The target is a GAF domain-containing protein from Atopobiaceae.

Target sequence: MAEKVDYSLVAEQLKELAEGDERWLPALSNAAALIWDQVSDINWVGFYLVDGADDQSLVLGPFQGRVACTSIPFGSGVCGTAAREDAAQLVPDVHAFPGHIACDSASKSEVVVPLHRQLSDGSQQVVGVLDCDSPEKARFTECDLRGFRLLASVIEESVALVPYR

Starting nanobody (VHH), numbered sequentially: EVQLVESGGGTVQPGGSLRLSCEVSGTIFRIKLAGWDRQAPGKQRELVATISGLGYTDYADSVKGRFAISRDKDKNTVYLEMNNLKPEDTAVYYCDVFYFNDERLGLGDSWGQGTQVTVSS

In silico complex, binder last:
Amino acid sequence: MAEKVDYSLVAEQLKELAEGDERWLPALSNAAALIWDQVSDINWVGFYLVDGADDQSLVLGPFQGRVACTSIPFGSGVCGTAAREDAAQLVPDVHAFPGHIACDSASKSEVVVPLHRQLSDGSQQVVGVLDCDSPEKARFTECDLRGFRLLASVIEESVALVPYR
Amino acid sequence: EVQLVESGGGTVQPGGSLRLSCEVSGTIFRIKLAGWDRQAPGKQRELVATISGLGYTDYADSVKGRFAISRDKDKNTVYLEMNNLKPEDTAVYYCDVFYFNDERLGLGDSWGQGTQVTVSS
């Protein structure tokens, strides 16, 4: 059984760090490090950003963990599905997920939440995903999903998110 | 301190609609995540829908296409529009919010209350 994560505390710390420097590279780098430190029983956490050149793929952003895929098409794997569908993905067994991309063979479960920016007309644009993997099946619960959605909401409003250029 | 009051529940026939409201009162604050959970008798509480500070919405698979979460920033109210209701939607519905007041993240929630939704023939 995984230890309970204090997502409220993590969210407060994320907001504070990003208010100090809202540029996406340093802010997301520290966000990944913070989540890595505070969320137990995970083997990868980080970000993919929408490729600004074609808007149909994700490019590897800041992360903690082992080497990862550098590019993921929309609709491929858990991250690509989250980006294409603009919907969070809570996956108890990644090897049972249709179209799974095995970037790290040690990962068994995964949670992915999309990240957005608000455009000048008030509409929302998917600009990336927050992705977290665990070597344990069913590591992430609905409580964790709510926690990651909270973290994503704080990131969206505190970090100057843009597509990768 | 933030207080939540859920309302809008009731009894409807299958296929009917209800609109739940969650009125958030207290000091002025910025909602970062609001959501609705539900709990049917003898079942675990489950997440139904969330809405982020920017308005991004997400839903449980069982309610996608039938339920819509929204908020009114001017009135500090969170809504759940429930359409095409089914007997399995019968539950007590709870609202929660995460908010920043200045530098502190608070949790508003309606423990011990909620609003009953009953779908029966």
């Amino acid at each position: 059984m995984a230890e309970k994560v204090d997502y409220s505390l993590v969210a407060e710390q994320l907001k504070e760090l990003a208010e100090g420097d809202e540029r996406w590279l340093p802010a997301l780098s520290n966000a990944a490090a913070l989540i890595w430190d505070q969320v137990s029983d995970i083997n990868w956490v980080g970000f993919y950003l929408v490729d600004g050149a074609d808007d149909q793929s994700l490019v590897l952003g800041p992360f903690q963990g082992r080497v990862a895929c550098t590019s993921i098409p929309f609709g491929s794997g858990v991250c690509g599905t989250a980006a294409r569908e603009d919907a969070a993905q809570l996956v108890p067994d990644v090897h049972a997920f249709p179209g799974h991309i095995a970037c790290d063979s040690a990962s068994k479960s995964e949670v992915v939440v999309p990240l957005h920016r608000q455009l000048s007309d008030g509409s929302q644009q998917v600009v990336g995903v927050l992705d977290c993997d665990s070597p344990e099946k069913a590591r992430f619960t609905e409580c964790d999903l709510r926690g990651f959605r909270l973290l994503a909401s704080v990131i969206e409003e505190s970090v100057a998110l843009v597509p990768y250029r | 301190e933030v207080q939540l009051v859920e309302s809008g529940g009731g009894t409807v026939q299958p296929g009917g609609s209800l609109r739940l409201s969650c009125e958030v009162s207290g000091t002025i604050f910025r909602i970062k995540l609001a959501g609705w959970d539900r709990q049917a008798p003898g079942k675990q509480r489950e997440l139904v829908a969330t809405i982020s500070g920017l308005g991004y919405t997400d839903y449980a698979d069982s309610v996608k296409g039938r339920f819509a979460i929204s908020r009114d920033k001017d009135k500090n109210t969170v809504y759940l529009e429930m359409n095409n209701l089914k007997p399995e939607d019968t539950a007590v519905y709870y609202c929660d919010v995460f908010y920043f007041n200045d530098e502190r993240l608070g949790l508003g929630d309606s423990w011990g209350q909620g609003t009953q939704v009953t779908v029966s023939s």

All structures and effects on binding described here are computational predictions, not laboratory measurements.

Step 1 makes the swap L54R in the binder's CDR2, where leucine lies against target E156 and E157 and its backbone hydrogen-bonds to target Q124. The resulting binder is predicted to grip more firmly than the starting design and becomes the incumbent. R54 stays against E157 and now hydrogen-bonds to the E156 backbone, while binder L105 gains contact with target L150. A long, cationic hydrogen-bond donor plausibly suits this acidic patch.

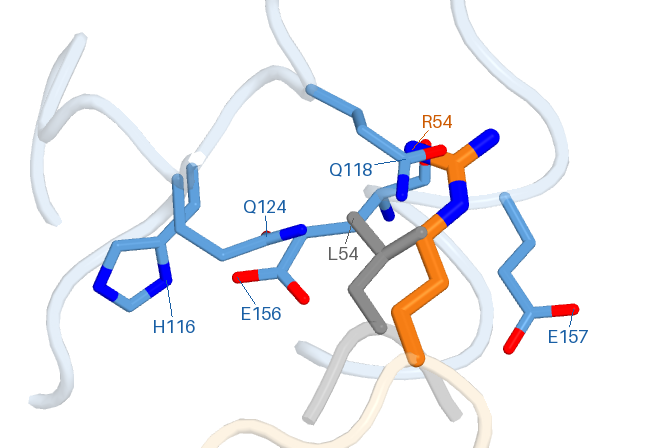
L54R near target Q124, E156 and E157, with the old side chain gray, the new one orange and target residues blue. Dashes in these pictures mark polar contacts in a single prediction; the text follows the consensus of the predictions, so the two can differ.

Step 2 tests Y56L in CDR2. The tyrosine rests on target H116 and hydrogen-bonds to the backbone of target D86. The prediction flags a large affinity loss, and the swap is dropped. No reliable binding pose emerges. Losing the hydroxyl may matter in this setting, or leucine's shape may fit poorly.

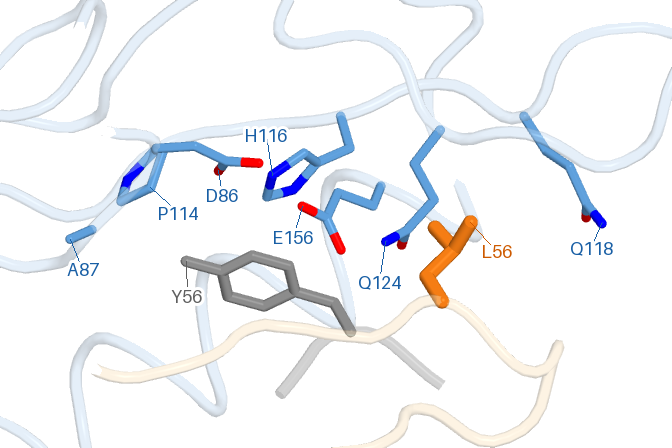
Y56L near target D86, H116 and Q124.

Step 3 makes F100L in CDR3, where phenylalanine leans on target K15. The predicted affinity roughly equals that of the incumbent, which stays. Leucine also meets K15, although binder L105 loses its contacts with target E12 and L150. The lysine's aliphatic stem apparently needs no aromatic partner.

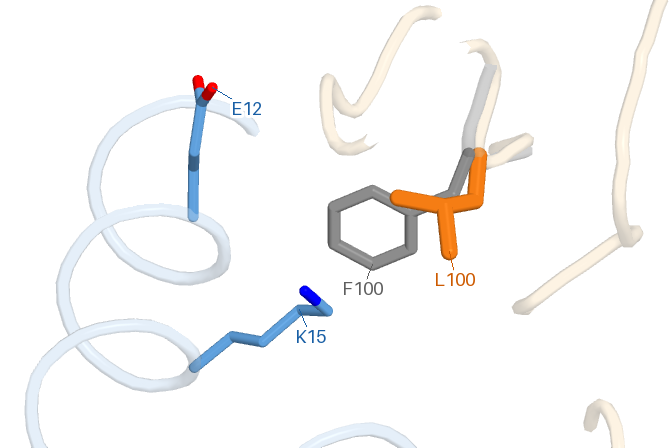
F100L beside target E12 and K15.

Step 4 is F98I, at a CDR3 residue that sits against target R146 and L150. The swap greatly weakens the predicted interaction and is discarded. The variant has no dependable pose. A shorter, β-branched side chain probably cannot cover the arginine and leucine as the flat ring does.

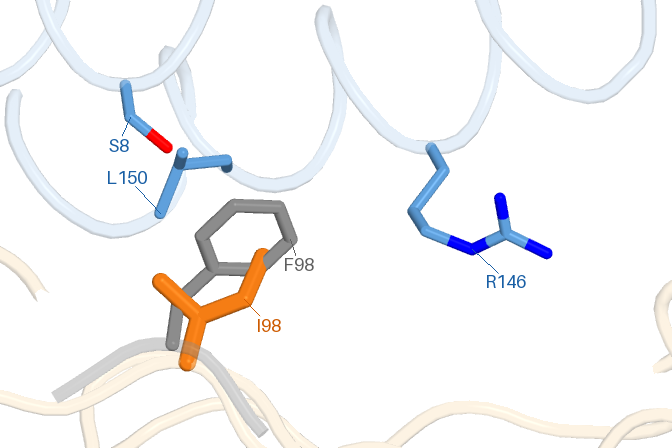
F98I near target R146 and L150.

Step 5 evaluates R54K, replacing the CDR2 arginine that touches target E157 and bonds to the E156 backbone. The result is a far looser predicted binder, so arginine stays. The complex cannot be modelled with confidence. Positive charge alone seems insufficient, but since the uncharged leucine supported a pose, the size of the loss is unexplained.

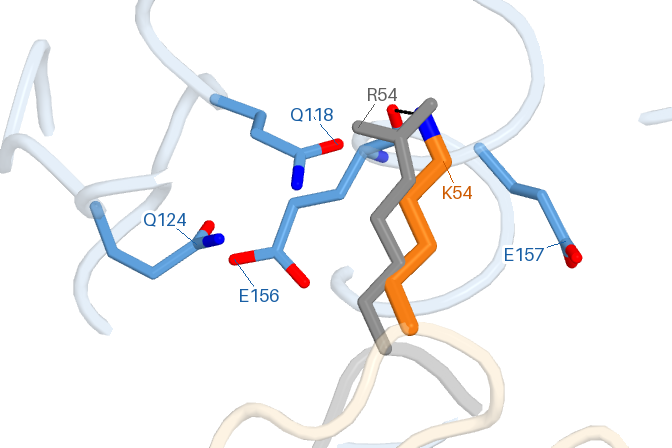
R54K near target E156 and E157.

Step 6 makes F98N, removing the CDR3 ring that contacts target R146 and L150. This yields a binder predicted to grip far less firmly, and the incumbent stands. No convincing pose is found. With both isoleucine and asparagine faring poorly, the site probably needs a broad aromatic surface.

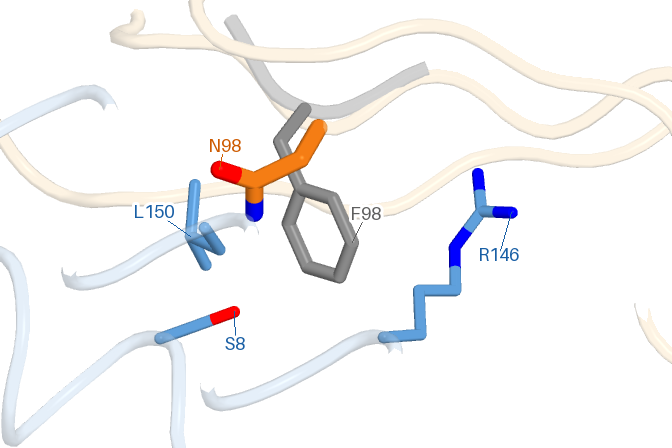
F98N, laid onto the earlier design's pose, near target R146 and L150.

Step 7 combines G35P in CDR1, Y59E in CDR2 and L105F in CDR3. G35 has no consistent target contact, Y59 grazes target R149, and L105 meets target S8, E12 and L150, with a backbone hydrogen bond to E12. A large affinity loss is predicted, and none of the swaps is kept. The pose becomes unreliable. Proline could distort the binder's strand, but no single swap can be blamed.

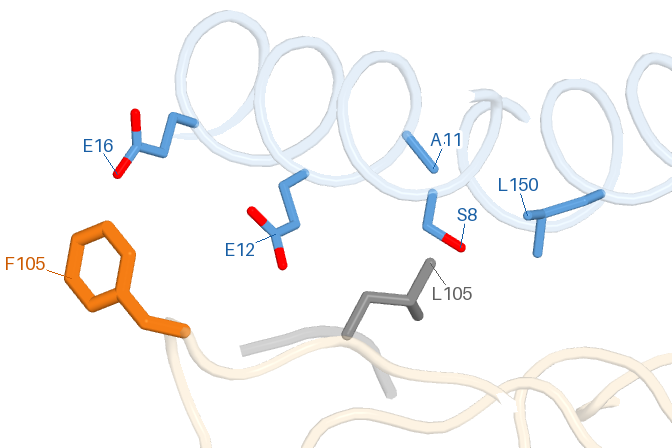
L105F, laid onto the earlier design's pose, near target S8, E12 and L150.

Step 8 tests G53K in CDR2, where glycine only brushes target S153 and E157. The predicted affinity trails the incumbent's by a wide margin, so glycine remains. Although E157 offers an opposite charge, no credible pose results, and the contacts do not explain why.

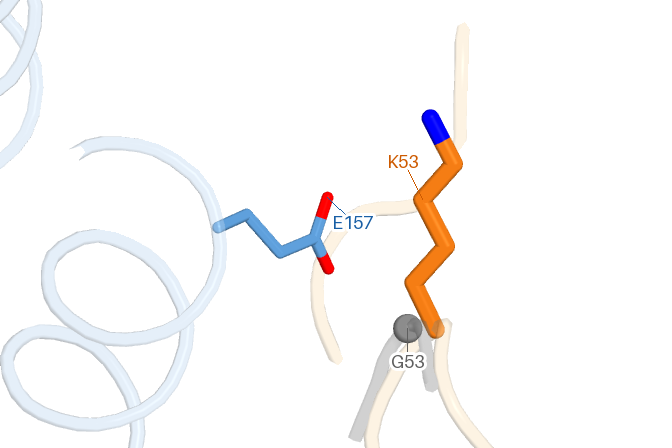
G53K, laid onto the earlier design's pose, beside target E157.

Step 9 is K32Y in CDR1. The lysine forms a salt bridge with target E157, and its backbone hydrogen-bonds to target S153. The swap greatly strengthens the predicted interaction and is carried forward. Y32 keeps the backbone bond and spans target K15, V154 and E157, while binder L47 and L105 shed some contacts. Covering this partly nonpolar surface with a ring appears to be worth more than the salt bridge.

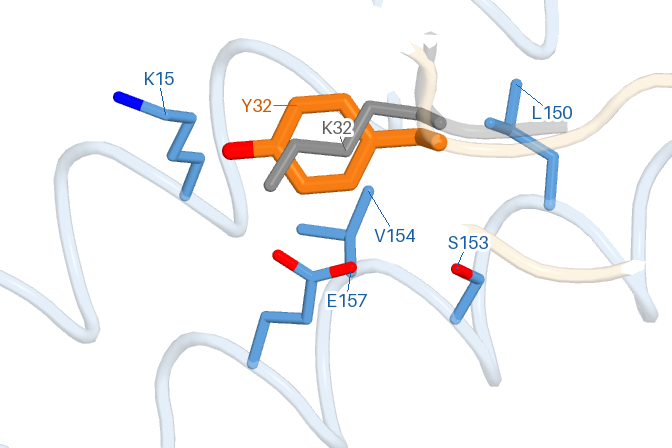
K32Y among target K15, S153, V154 and E157.

Step 10 evaluates T50E, at a CDR2 threonine that lightly touches target R149. The variant is a much looser predicted binder than the incumbent and is set aside. It has no trustworthy pose, despite the prospect of a salt bridge. Glutamate may be too long here, or too close to binder D58.

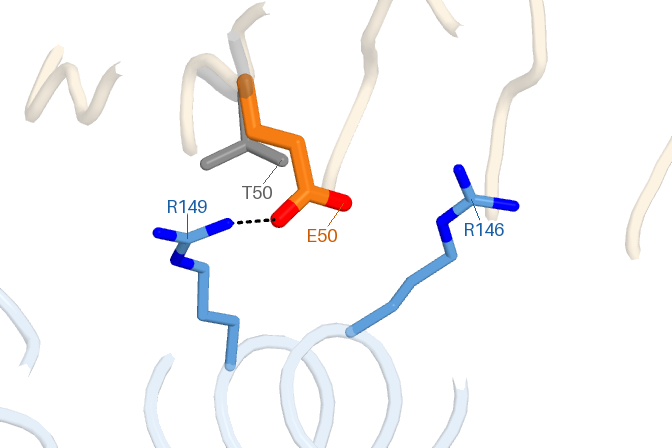
T50E near target R146 and R149.

Step 11 makes L107F in CDR3, where leucine has no lasting contact with the target. This yields a binder predicted to grip more firmly, and it becomes the incumbent. F107 lies across target S8, A11, E12, K15 and V154. The ring likely fills space between two helices, over small side chains and the stems of charged ones.

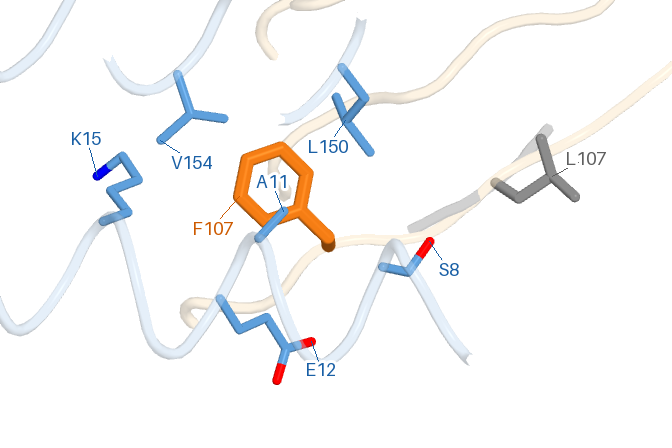
L107F, with the old binder laid onto the new pose, among target S8, A11, E12, K15 and V154.

Step 12 tests R54Y at the CDR2 arginine, which still meets target E157 and the E156 backbone. The prediction flags an affinity loss, and arginine is retained. Tyrosine keeps the hydrogen bond to E156, touches target Q118, E156 and E157, and adds a backbone bond to Q124. The extra contacts perhaps fail to offset the loss of a positive charge beside two glutamates.

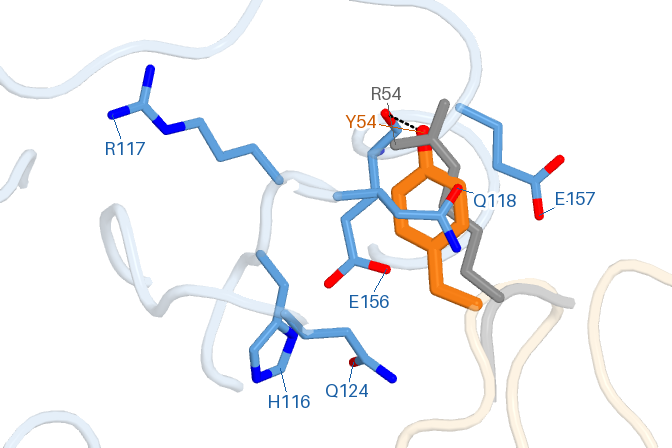
R54Y near target Q118, Q124, E156 and E157.

Step 13 combines G53R in CDR2 with F100Y and L105G in CDR3. The G53 backbone now hydrogen-bonds to target S153, F100 rests on target K15, and L105 has no persistent contact. The predicted affinity about matches that of the incumbent, which stays. Binder R53 and R54 both form salt bridges with target E157, Y100 keeps K15, and G105 skims target E12. The new bridges may add little, or another swap may cancel their benefit. Unlike lysine earlier, arginine at 53 allows a pose, though in a different background.

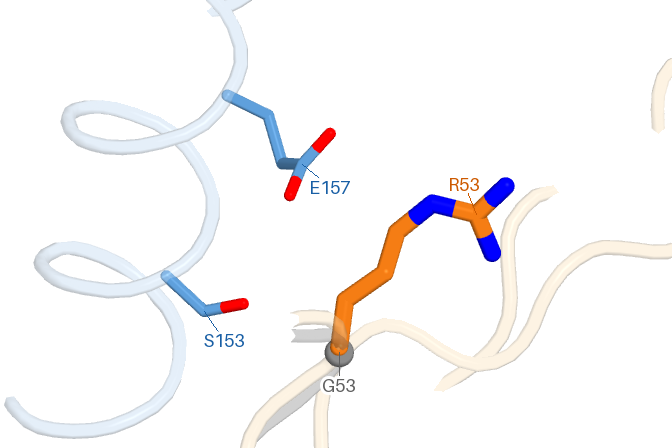
G53R beside target S153 and E157.

Step 14 combines Y56V in CDR2 with F100Y and D109H in CDR3. Y56 now contacts target H116, Q124 and E156 and hydrogen-bonds to Q124, F100 meets target K15, and D109 grazes target S8. Together the swaps strengthen the predicted interaction, and all are kept. V56 retains H116 and Q124, Y100 retains K15, H109 brushes S8 and target R146, and binder F107 gains target L150. The gain cannot be assigned to one swap, but position 56 evidently needs no ring in this background.

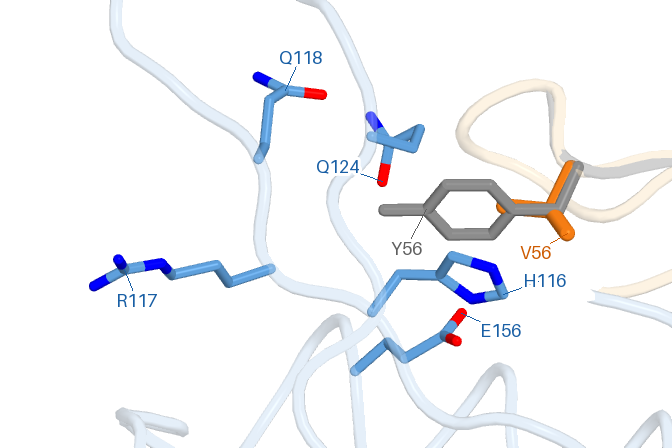
Y56V near target H116, Q124 and E156.

Step 15 evaluates Y32N and L33W in CDR1 with T50E in CDR2. Y32 covers target K15, V154 and E157 and bonds through its backbone to S153. L33 lies against target R146, R149 and L150, and T50 hydrogen-bonds to R149. The result is a far looser predicted binder, and the incumbent stands. No reliable pose remains. T50E was already damaging alone, so the cost of the other swaps is unknown.

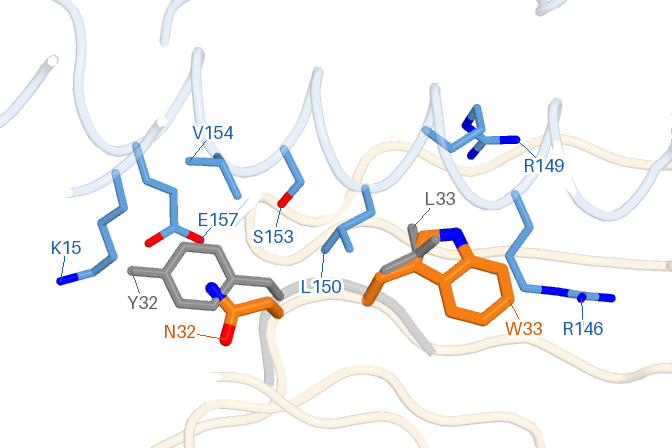
L33W and Y32N, laid onto the earlier design's pose, near target K15, R146, R149, L150, V154 and E157.

The best design is that of step 14, carrying K32Y, L54R, Y56V, F100Y, L107F and D109H. It has a confidently modelled interface and is predicted to bind far better than the start.

Final sequence: EVQLVESGGGTVQPGGSLRLSCEVSGTIFRIYLAGWDRQAPGKQRELVATISGRGVTDYADSVKGRFAISRDKDKNTVYLEMNNLKPEDTAVYYCDVFYYNDERLGFGHSWGQGTQVTVSS

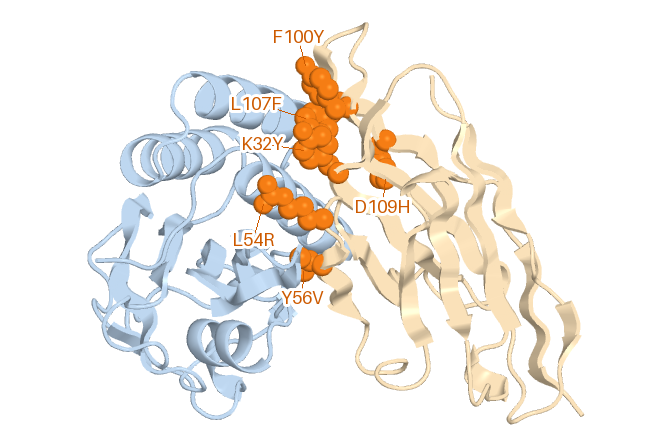
The final complex, with the target pale blue, the binder pale orange and side chains that differ from the start as orange spheres.

Against this target, the predictions favor aromatic rings on the helical surface: binder Y32 over target K15, V154 and E157, F107 over S8, A11, E12 and K15, and F98 over R146 and L150. Beside target E156 and E157, they prefer arginine at binder position 54 to leucine, tyrosine or lysine. Binder position 100 accepts phenylalanine, leucine or tyrosine against target K15, and position 56 accepts tyrosine or, alongside other swaps, valine against target H116.

The modelled interface also rests on contacts never tested singly: salt bridges from binder D37 and D96 to target R146, binder L33 against target R149 and L150, binder L47 against target E142, and binder D58 against target A88 and R149. Binder T50 supplies a small polar partner for target R149.

The predictions disfavor isoleucine or asparagine at binder position 98, leucine at 56, lysine at 53 or 54, and glutamate at 50. A nearby opposite charge on the target is not enough to make a swap favorable.